Interviewer: The target is the DUF4878 domain-containing protein from Dinghuibacter.

Target sequence: MRKYTYLLLALVAGLWSACHAPYAKPSDPTEAGRDFINATLKADYAIADGYILQDTLNQSTYRRYKQQYTSLPDAEKDSYAKASLVIYSVDKPSDSTAVIDFSNTYKNERSRVFLVRKGGEWWVDFAKMFTDTTSAK

Starting minibinder: MKNLILESIYRKKLDGKTNYLYRYKDEDDEDDDYIDIYIDEDGNLIFVEDGKVKFITDDELKEYLKSKGVDPDNVKIPFF

Backbone model:
């Protein structure tokens, strides 16, 4: 006879192990945006890298950004890491798009992060942050 | 000092490779006096001079911007 009781227990044990899995991207776009922004403030590229839309423009722009950030003085990086995120508004123009209007307490400069849903995940259109000149400046 | 804003990003092919031209203009100047910065697919800064690609460092870019009357800190990628 097959021991289906052990298979059910093994499945439950596997679920408990999955509860200790590494970082998982939130299904809510507001929380995804918070996680992305906080990860960039702390230079947590294990998290931030996973948010960037995978087209070549976004990847090029993001790699440039990381090179610029890496070249900053350590004191400035520490100031970014200590900064708090301030959210002014979240706009959800559709079921697959979100825009977060924010600043951080180090620079106090308003900016917008643009999120798109693709393949059941939320991604950041990072390059669009640099073409968005209308209201955030 | 000038405050630059990003006006446009153009996709450009240079030596068969895709590059991105970031075109900046003075926020207060409606003239066609642009500052163009090329970034390759890997995120490297390049200049294009007489049709040839030259890789540059962040410090070289900062010195170039200063020579144009631009504060380099005002051209940094906006940080969250």
């Amino acid at each position: 006879m097959r021991k289906y009781t052990y298979l059910l227990l093994a499945l439950v044990a596997g679920l408990w192990s999955a509860c200790h899995a590494p970082y998982a991207k939130p299904s809510d776009p507001t929380e995804a945006g918070r996680d992305f922004i906080n990860a960039t403030l702390k230079a947590d590229y294990a998290i931030a890298d996973g948010y960037i839309l995978q087209d070549t423009l976004n990847q090029s722009t993001y790699r440039r950004y990381k090179q610029q950030y890496t070249s900053l003085p350590d004191a400035e990086k520490d100031s970014y890491a200590k900064a708090s995120l301030v959210i002014y508004s979240v706009d959800k123009p559709s079921d697959s798009t979100a825009v977060i209007d924010f600043s951080n307490t180090y620079k106090n400069e308003r900016s917008r992060v643009f999120l798109v849903r693709k393949g059941g995940e939320w991604w950041v259109d990072f390059a669009k942050m640099f073409t968005d000149t209308t209201s955030a400046k | 000092m000038k405050n630059l804003i990003l006006e446009s990003i153009y996709r450009k092919k240079l030596d068969g490779k895709t590059n991105y031209l970031y075109r900046y203009k003075d926020e207060d100047d409606e003239d066609d006096d642009y500052i163009d910065i090329y970034i390759d697919e890997d995120g490297n800064l390049i200049f294009v001079e007489d049709g040839k690609v030259k890789f540059i460092t962040d410090d070289e870019l900062k010195e170039y911007l200063k020579s144009k009357g631009v504060d380099p800190d005002n051209v940094k990628i906006p940080f969250f």

All structures and binding effects discussed here are predicted by computation rather than measured.

Is binding lost with the binder substitution D40→E?

Designer: No, it's predicted to be roughly preserved. The side chain, in the binder's third strand, grows longer and keeps its negative charge. The starting design cannot be placed reliably on the target, and in the variant E40 finds no consistent partner. The starting design remains the best design so far.

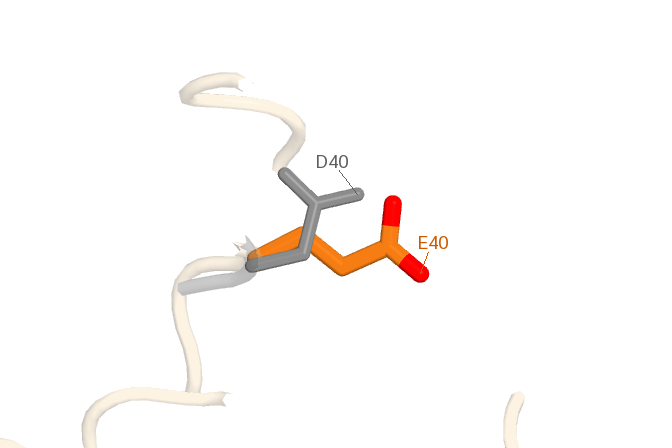
D40→E, with the old binder laid onto the new pose, the old side chain gray and the new one orange; target residues, blue in close-ups, are too distant to appear here. Dashes in these pictures mark polar contacts in a single prediction; the description keeps to bonds found in a majority of the models.

Interviewer: Should Y22→L and L45→R go into affinity maturation together?

Designer: No, the pair is predicted to undermine binding, so it's dropped. It removes an aromatic ring from the binder's second strand and puts a charge at a hydrophobic loop position. With no dependable pose before or after, contacts can't explain the decline, and neither substitution can be blamed alone.

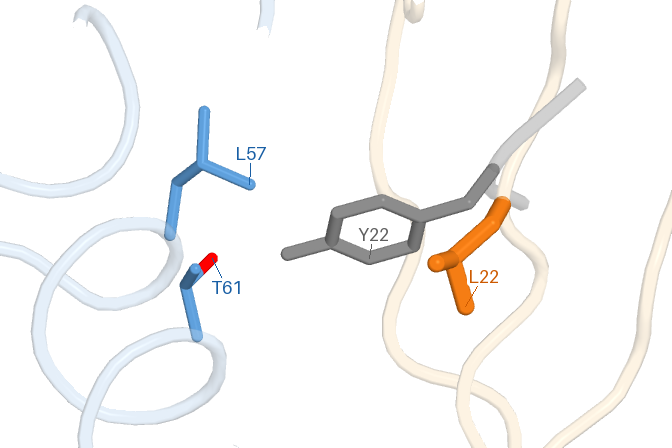
Y22→L, shown with target residues L57 and T61.

Interviewer: In short, what is the expected effect of L45→I?

Designer: It's expected to diminish binding. Isoleucine keeps this binder loop position hydrophobic but branches closer to the backbone. That might suit the loop less well, though neither version docks clearly enough to tell. L45 stays.

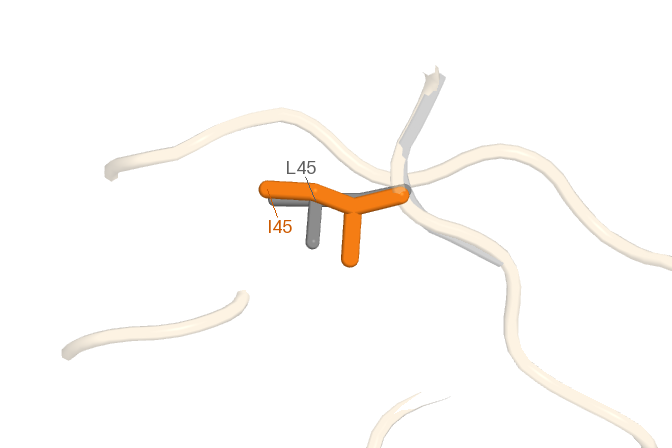
L45→I, with the old binder overlaid on the new pose and no target residue in range.

Interviewer: Does P78→V make this a weaker binder?

Designer: Yes, weaker in the prediction. Proline restricts the backbone of the loop at the binder's C-terminus, so valine may loosen that tail. This is only an inference, since both placements are uncertain. P78 is kept.

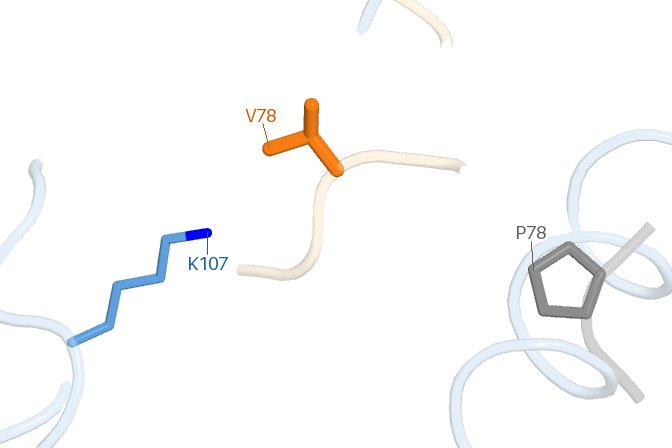
P78→V beside target K107, with the old binder overlaid on the new pose.

Interviewer: Is binding lost with K76→V?

Designer: Yes, predicted binding declines. A long, positively charged side chain in the same tail becomes short and hydrophobic. There are no trustworthy contacts to compare for either residue, and K76 stays.

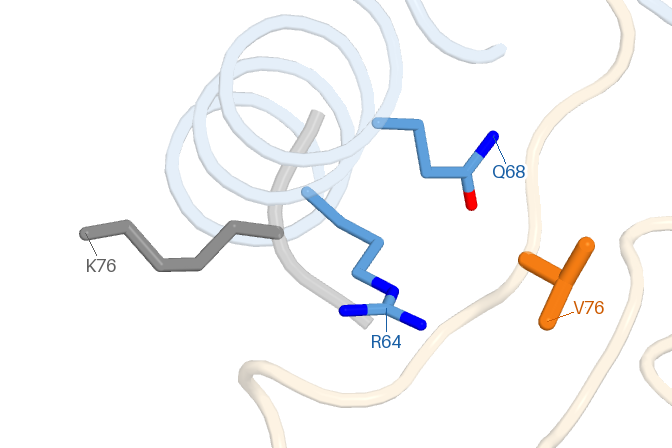
K76→V with target R64 and Q68, the old binder superimposed on the new pose.

Interviewer: Should D40→T and I77→T be taken forward as a pair?

Designer: No, they seem to undermine modelled binding. The binder's third strand loses a charge, and its tail trades a hydrophobic side chain for a smaller, polar one. Neither design settles convincingly on the target, and the two effects can't be separated.

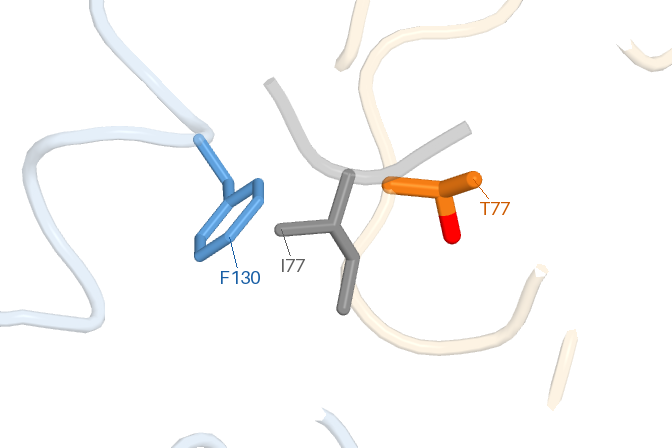
I77→T near target F130, with the old binder laid onto the new pose.

Interviewer: What effect should we expect from E27→W?

Designer: Binding is expected to diminish, so E27 stays. A bulky aromatic replaces an acid in a binder loop. Tryptophan can bury plenty of surface when it has a pocket, but the poses before and after are too uncertain to show one.

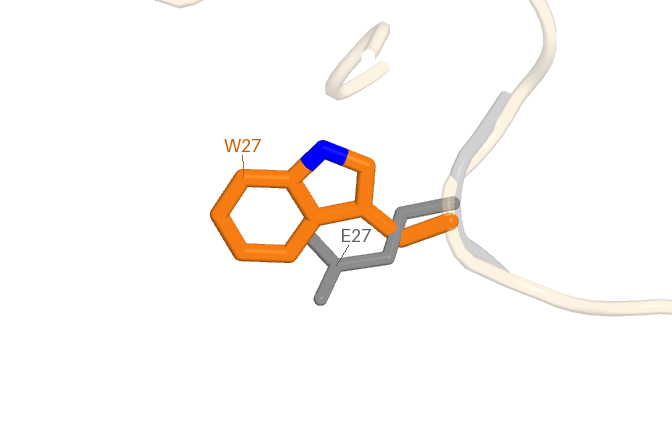
E27→W, with the old binder superimposed on the new pose and no target residue nearby.

Interviewer: I wonder whether D40→M weakens the binder.

Designer: It's predicted to be about equivalent. Methionine removes the charge from the third strand, and the docking remains unresolved. Since glutamate also makes little difference, charge here seems unimportant in this background. The best design so far is still the starting one.

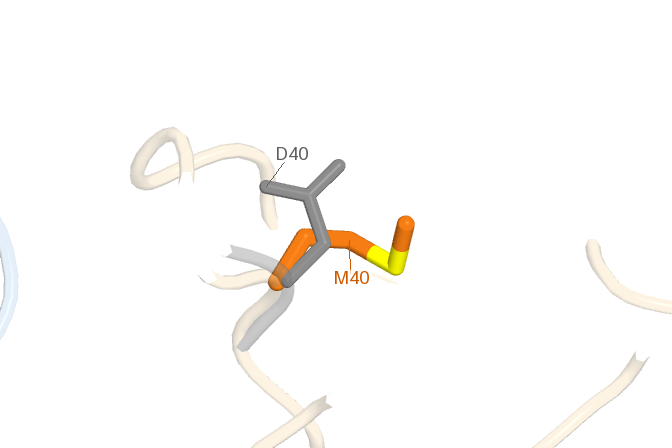
D40→M, with the old binder laid onto the new pose and no target residue close enough to draw.

Interviewer: Is binding lost with G43→D plus F79→K?

Designer: Yes, computed binding declines, and both are discarded. One binder loop loses a flexible glycine, while the tail exchanges an aromatic ring for a positive charge. Either could matter, but neither design offers a reliable interface to inspect.

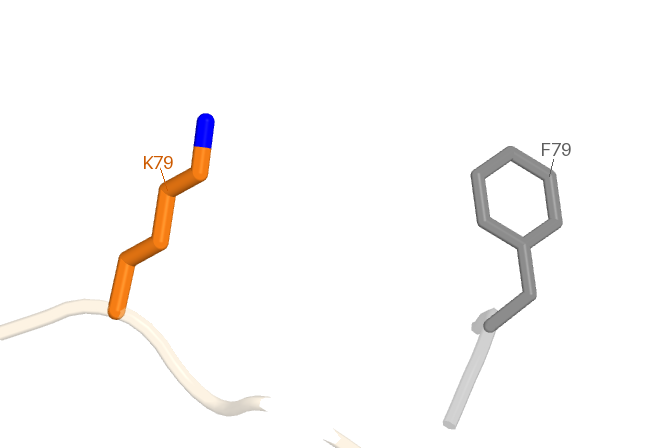
F79→K, with the old binder overlaid on the new pose and no target residue in range.

Interviewer: Does F80→Y belong in affinity maturation?

Designer: No, it's predicted to undermine binding. It adds just a hydroxyl to the ring of the binder's C-terminal residue. Burying a hydroxyl without a partner can be costly, though with both poses uncertain, that remains a guess.

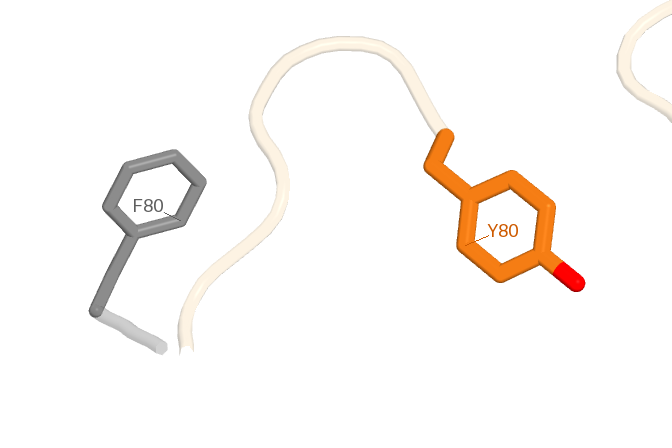
F80→Y, with the old binder superimposed on the new pose and no target residue nearby.

Interviewer: Briefly, what is the expected effect of E41→A?

Designer: It's expected to enhance binding. Where the starting design has no clear placement, this one has a defined pose, with the backbone of binder loop residue A41 hydrogen-bonded to target T56. A backbone bond doesn't require alanine, so the benefit may come from shedding glutamate's charge or bulk. This becomes the best design so far.

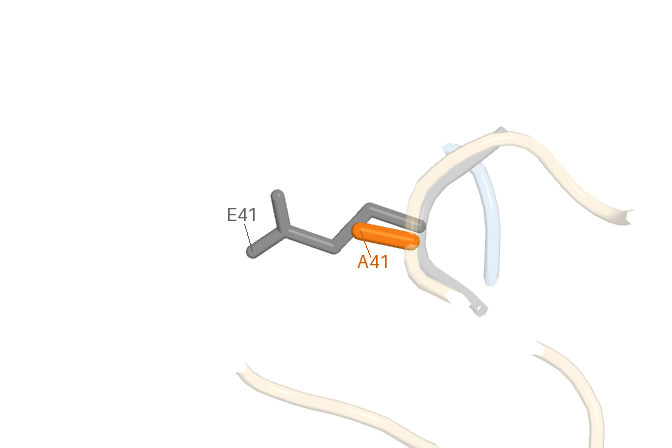
E41→A, with the old binder laid onto the new pose and no target residue drawn.

Interviewer: On that background, does P78→A make a weaker binder?

Designer: Yes, a weaker one by prediction. Binder P78 rests against target F130, and with alanine the design no longer has a dependable pose. Valine also fares worse here, suggesting that proline supplies something both lack, perhaps a rigid tail with a ring that fits against the aromatic side chain. P78 stays.

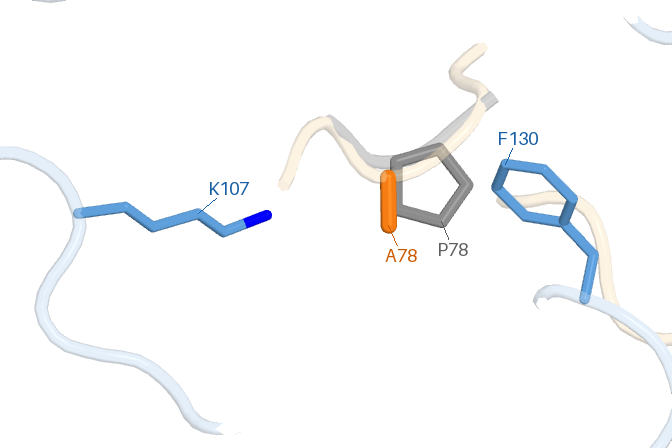
P78→A, shown with target K107 and F130.

Interviewer: Is binding lost with L6→M?

Designer: No, modelled binding is about the same. Both hydrophobic side chains reach target F130 from the binder's first strand. Elsewhere, binder Y10 gains a hydrogen bond to target D132, while binder Y22 loses one to target S60 and binder I77 loses contact with target R64. These shifts may offset each other, and L6 is retained.

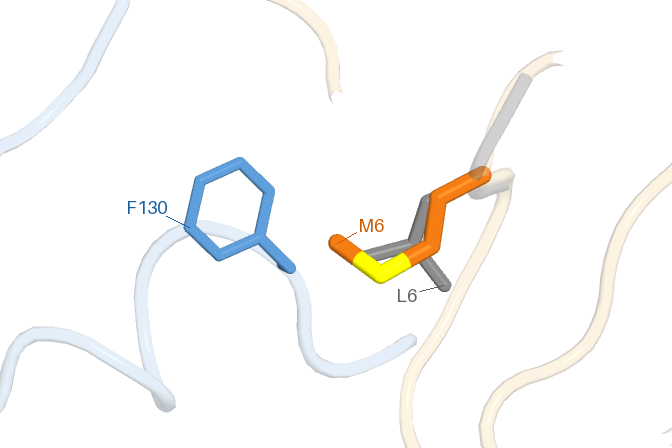
L6→M, shown with target F130.

Interviewer: Should D58→E and F79→L go forward together?

Designer: Yes, they're predicted to boost binding, and both join A41 in the best design so far. At position 58, in the binder's first helix, neither acid makes a lasting target contact. In the tail, F79 lies against target Y65, Q68, Y69 and L72. The smaller L79 keeps all but Y69 and preserves the backbone hydrogen bond to target K107.

Elsewhere, binder Y24 gains a hydrogen bond to target R64, while those from binder Y22 to target S60 and from the binder's V75 backbone to target Q68 disappear. Leucine may fit this largely hydrophobic patch more comfortably, but this step alone can't assign the credit.

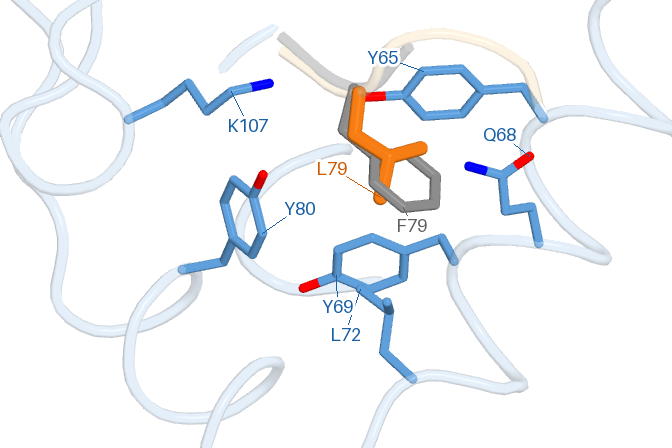
F79→L among target Y65, Q68, Y69, L72, Y80 and K107.

Interviewer: What is Y10→L expected to do?

Designer: It's expected to have essentially no effect on binding. Neither side chain holds a persistent target contact from this spot in the binder's first strand, which may be why the ring and hydroxyl are dispensable. The best design so far keeps Y10.

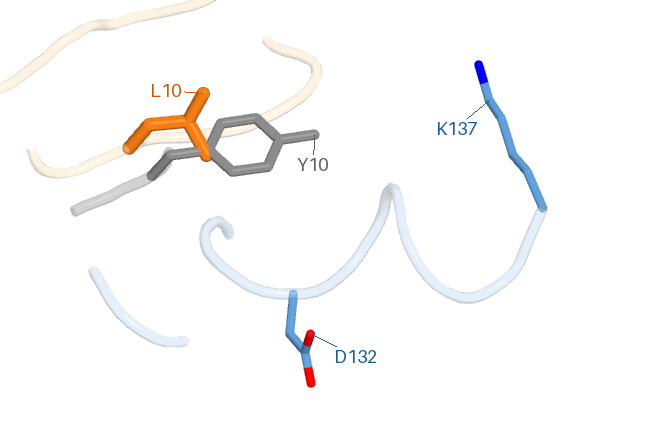
Y10→L, shown with target D132 and K137.

Interviewer: Would L79→F, with E58 left in place, weaken the binder?

Designer: Yes, it's computed to be weaker. Phenylalanine keeps leucine's contacts with target Y65, Q68, L72 and K107 and regains Y69, and the binder's V75 backbone bonds to target Q68 again. So a longer list of contacts needn't mean a better fit. This reversal isolates position 79 and favors leucine, perhaps because the rigid ring is harder to accommodate. L79 stays.

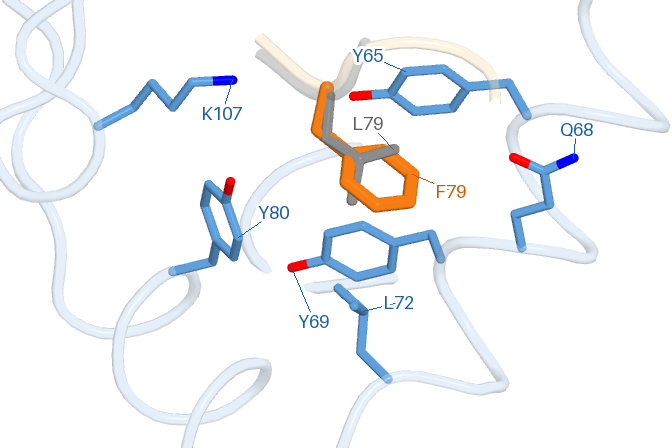
L79→F among target Y65, Q68, Y69, L72, Y80 and K107.

Interviewer: Is binding lost with N19→V?

Designer: No, there's a large predicted gain. Neither residue, in the binder's second strand, engages the target consistently, so the effect looks indirect. Nearby, binder Y20 now touches target T56 and binder Y22 leans on target R64, while binder Y24 loses its hydrogen bond to that arginine.

Valine favors strand geometry much more than asparagine does, so it may steady the strand that presents these tyrosines. V19 is carried into the best design so far.

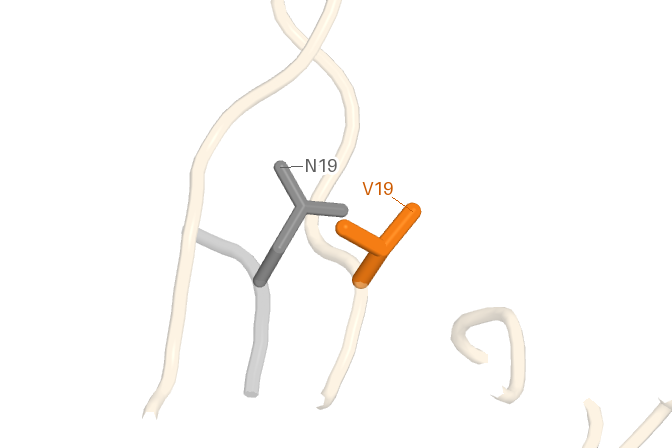
N19→V, with no target residue close enough to draw.

Interviewer: Should R11→H go into affinity maturation?

Designer: Yes, it's predicted to boost binding, and it's kept. Both residues touch target L57 from the binder's first strand. A compact, mostly neutral ring may suit that leucine better than a long, charged arginine.

More distant contacts also shift. Binder E58 forms a salt bridge with target R64, binder L79 trades target Q68 for Y69, and the binder's F80 backbone gains a hydrogen bond to target Y80. Binder Y20 lets go of target T56, and binder K76 of target Q68. The gain may partly reflect this wider adjustment.

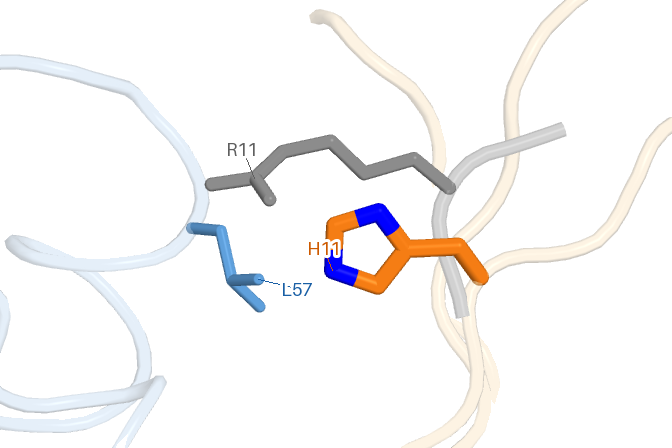
R11→H, shown with target L57.

Interviewer: Which design is best overall?

Designer: The one carrying R11→H, N19→V, E41→A, D58→E and F79→L. It's predicted to bind far better than the start, with a confidently modelled interface.

Final sequence: MKNLILESIYHKKLDGKTVYLYRYKDEDDEDDDYIDIYIDADGNLIFVEDGKVKFITEDELKEYLKSKGVDPDNVKIPLF

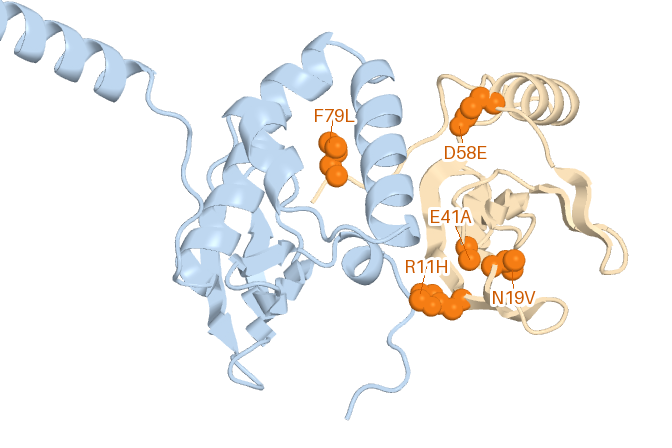
The whole final complex, with the target pale blue, the binder pale orange and side chains that differ from the start as orange spheres.

Interviewer: What does this target want from a binder?

Designer: The predictions favor a largely hydrophobic strand face working with a hydrophobic tail. On the strands, binder L6 and I9 meet target F130, and I9 also pairs backbone to backbone with it. Binder I9, H11, Y20 and Y22 gather around target L57, with Y22 also touching target R64 and hydrogen-bonding to target T61. Leucine or methionine serves at binder position 6, and histidine is preferred to arginine at 11.

In the tail, binder I77 lies against target R64, Y65, Q68 and F130, and binder P78 against that same F130. Binder L79 fits among target Y65, Y69, L72 and Y80, while binder F80 sits in an aromatic-rich site formed by target F36, T40, Y65, F102, F126 and M129. The tail's backbone adds hydrogen bonds to target Q68, Y80, N104 and K107. Among the residues tried, proline is favored at binder position 78, leucine at 79 and phenylalanine at 80.

Around these contacts, the predictions favor a strand-forming valine at binder position 19 and a small, neutral alanine at 41. Binder E58 complements target R64, though its own contribution is never isolated.

They disfavor valine at binder position 76, valine or alanine at 78, tyrosine at 80, isoleucine at 45 and tryptophan at 27. Losing the ring at 22 or putting polar residues at 77 or 79 also looks risky, but that evidence comes only from paired substitutions with uncertain poses.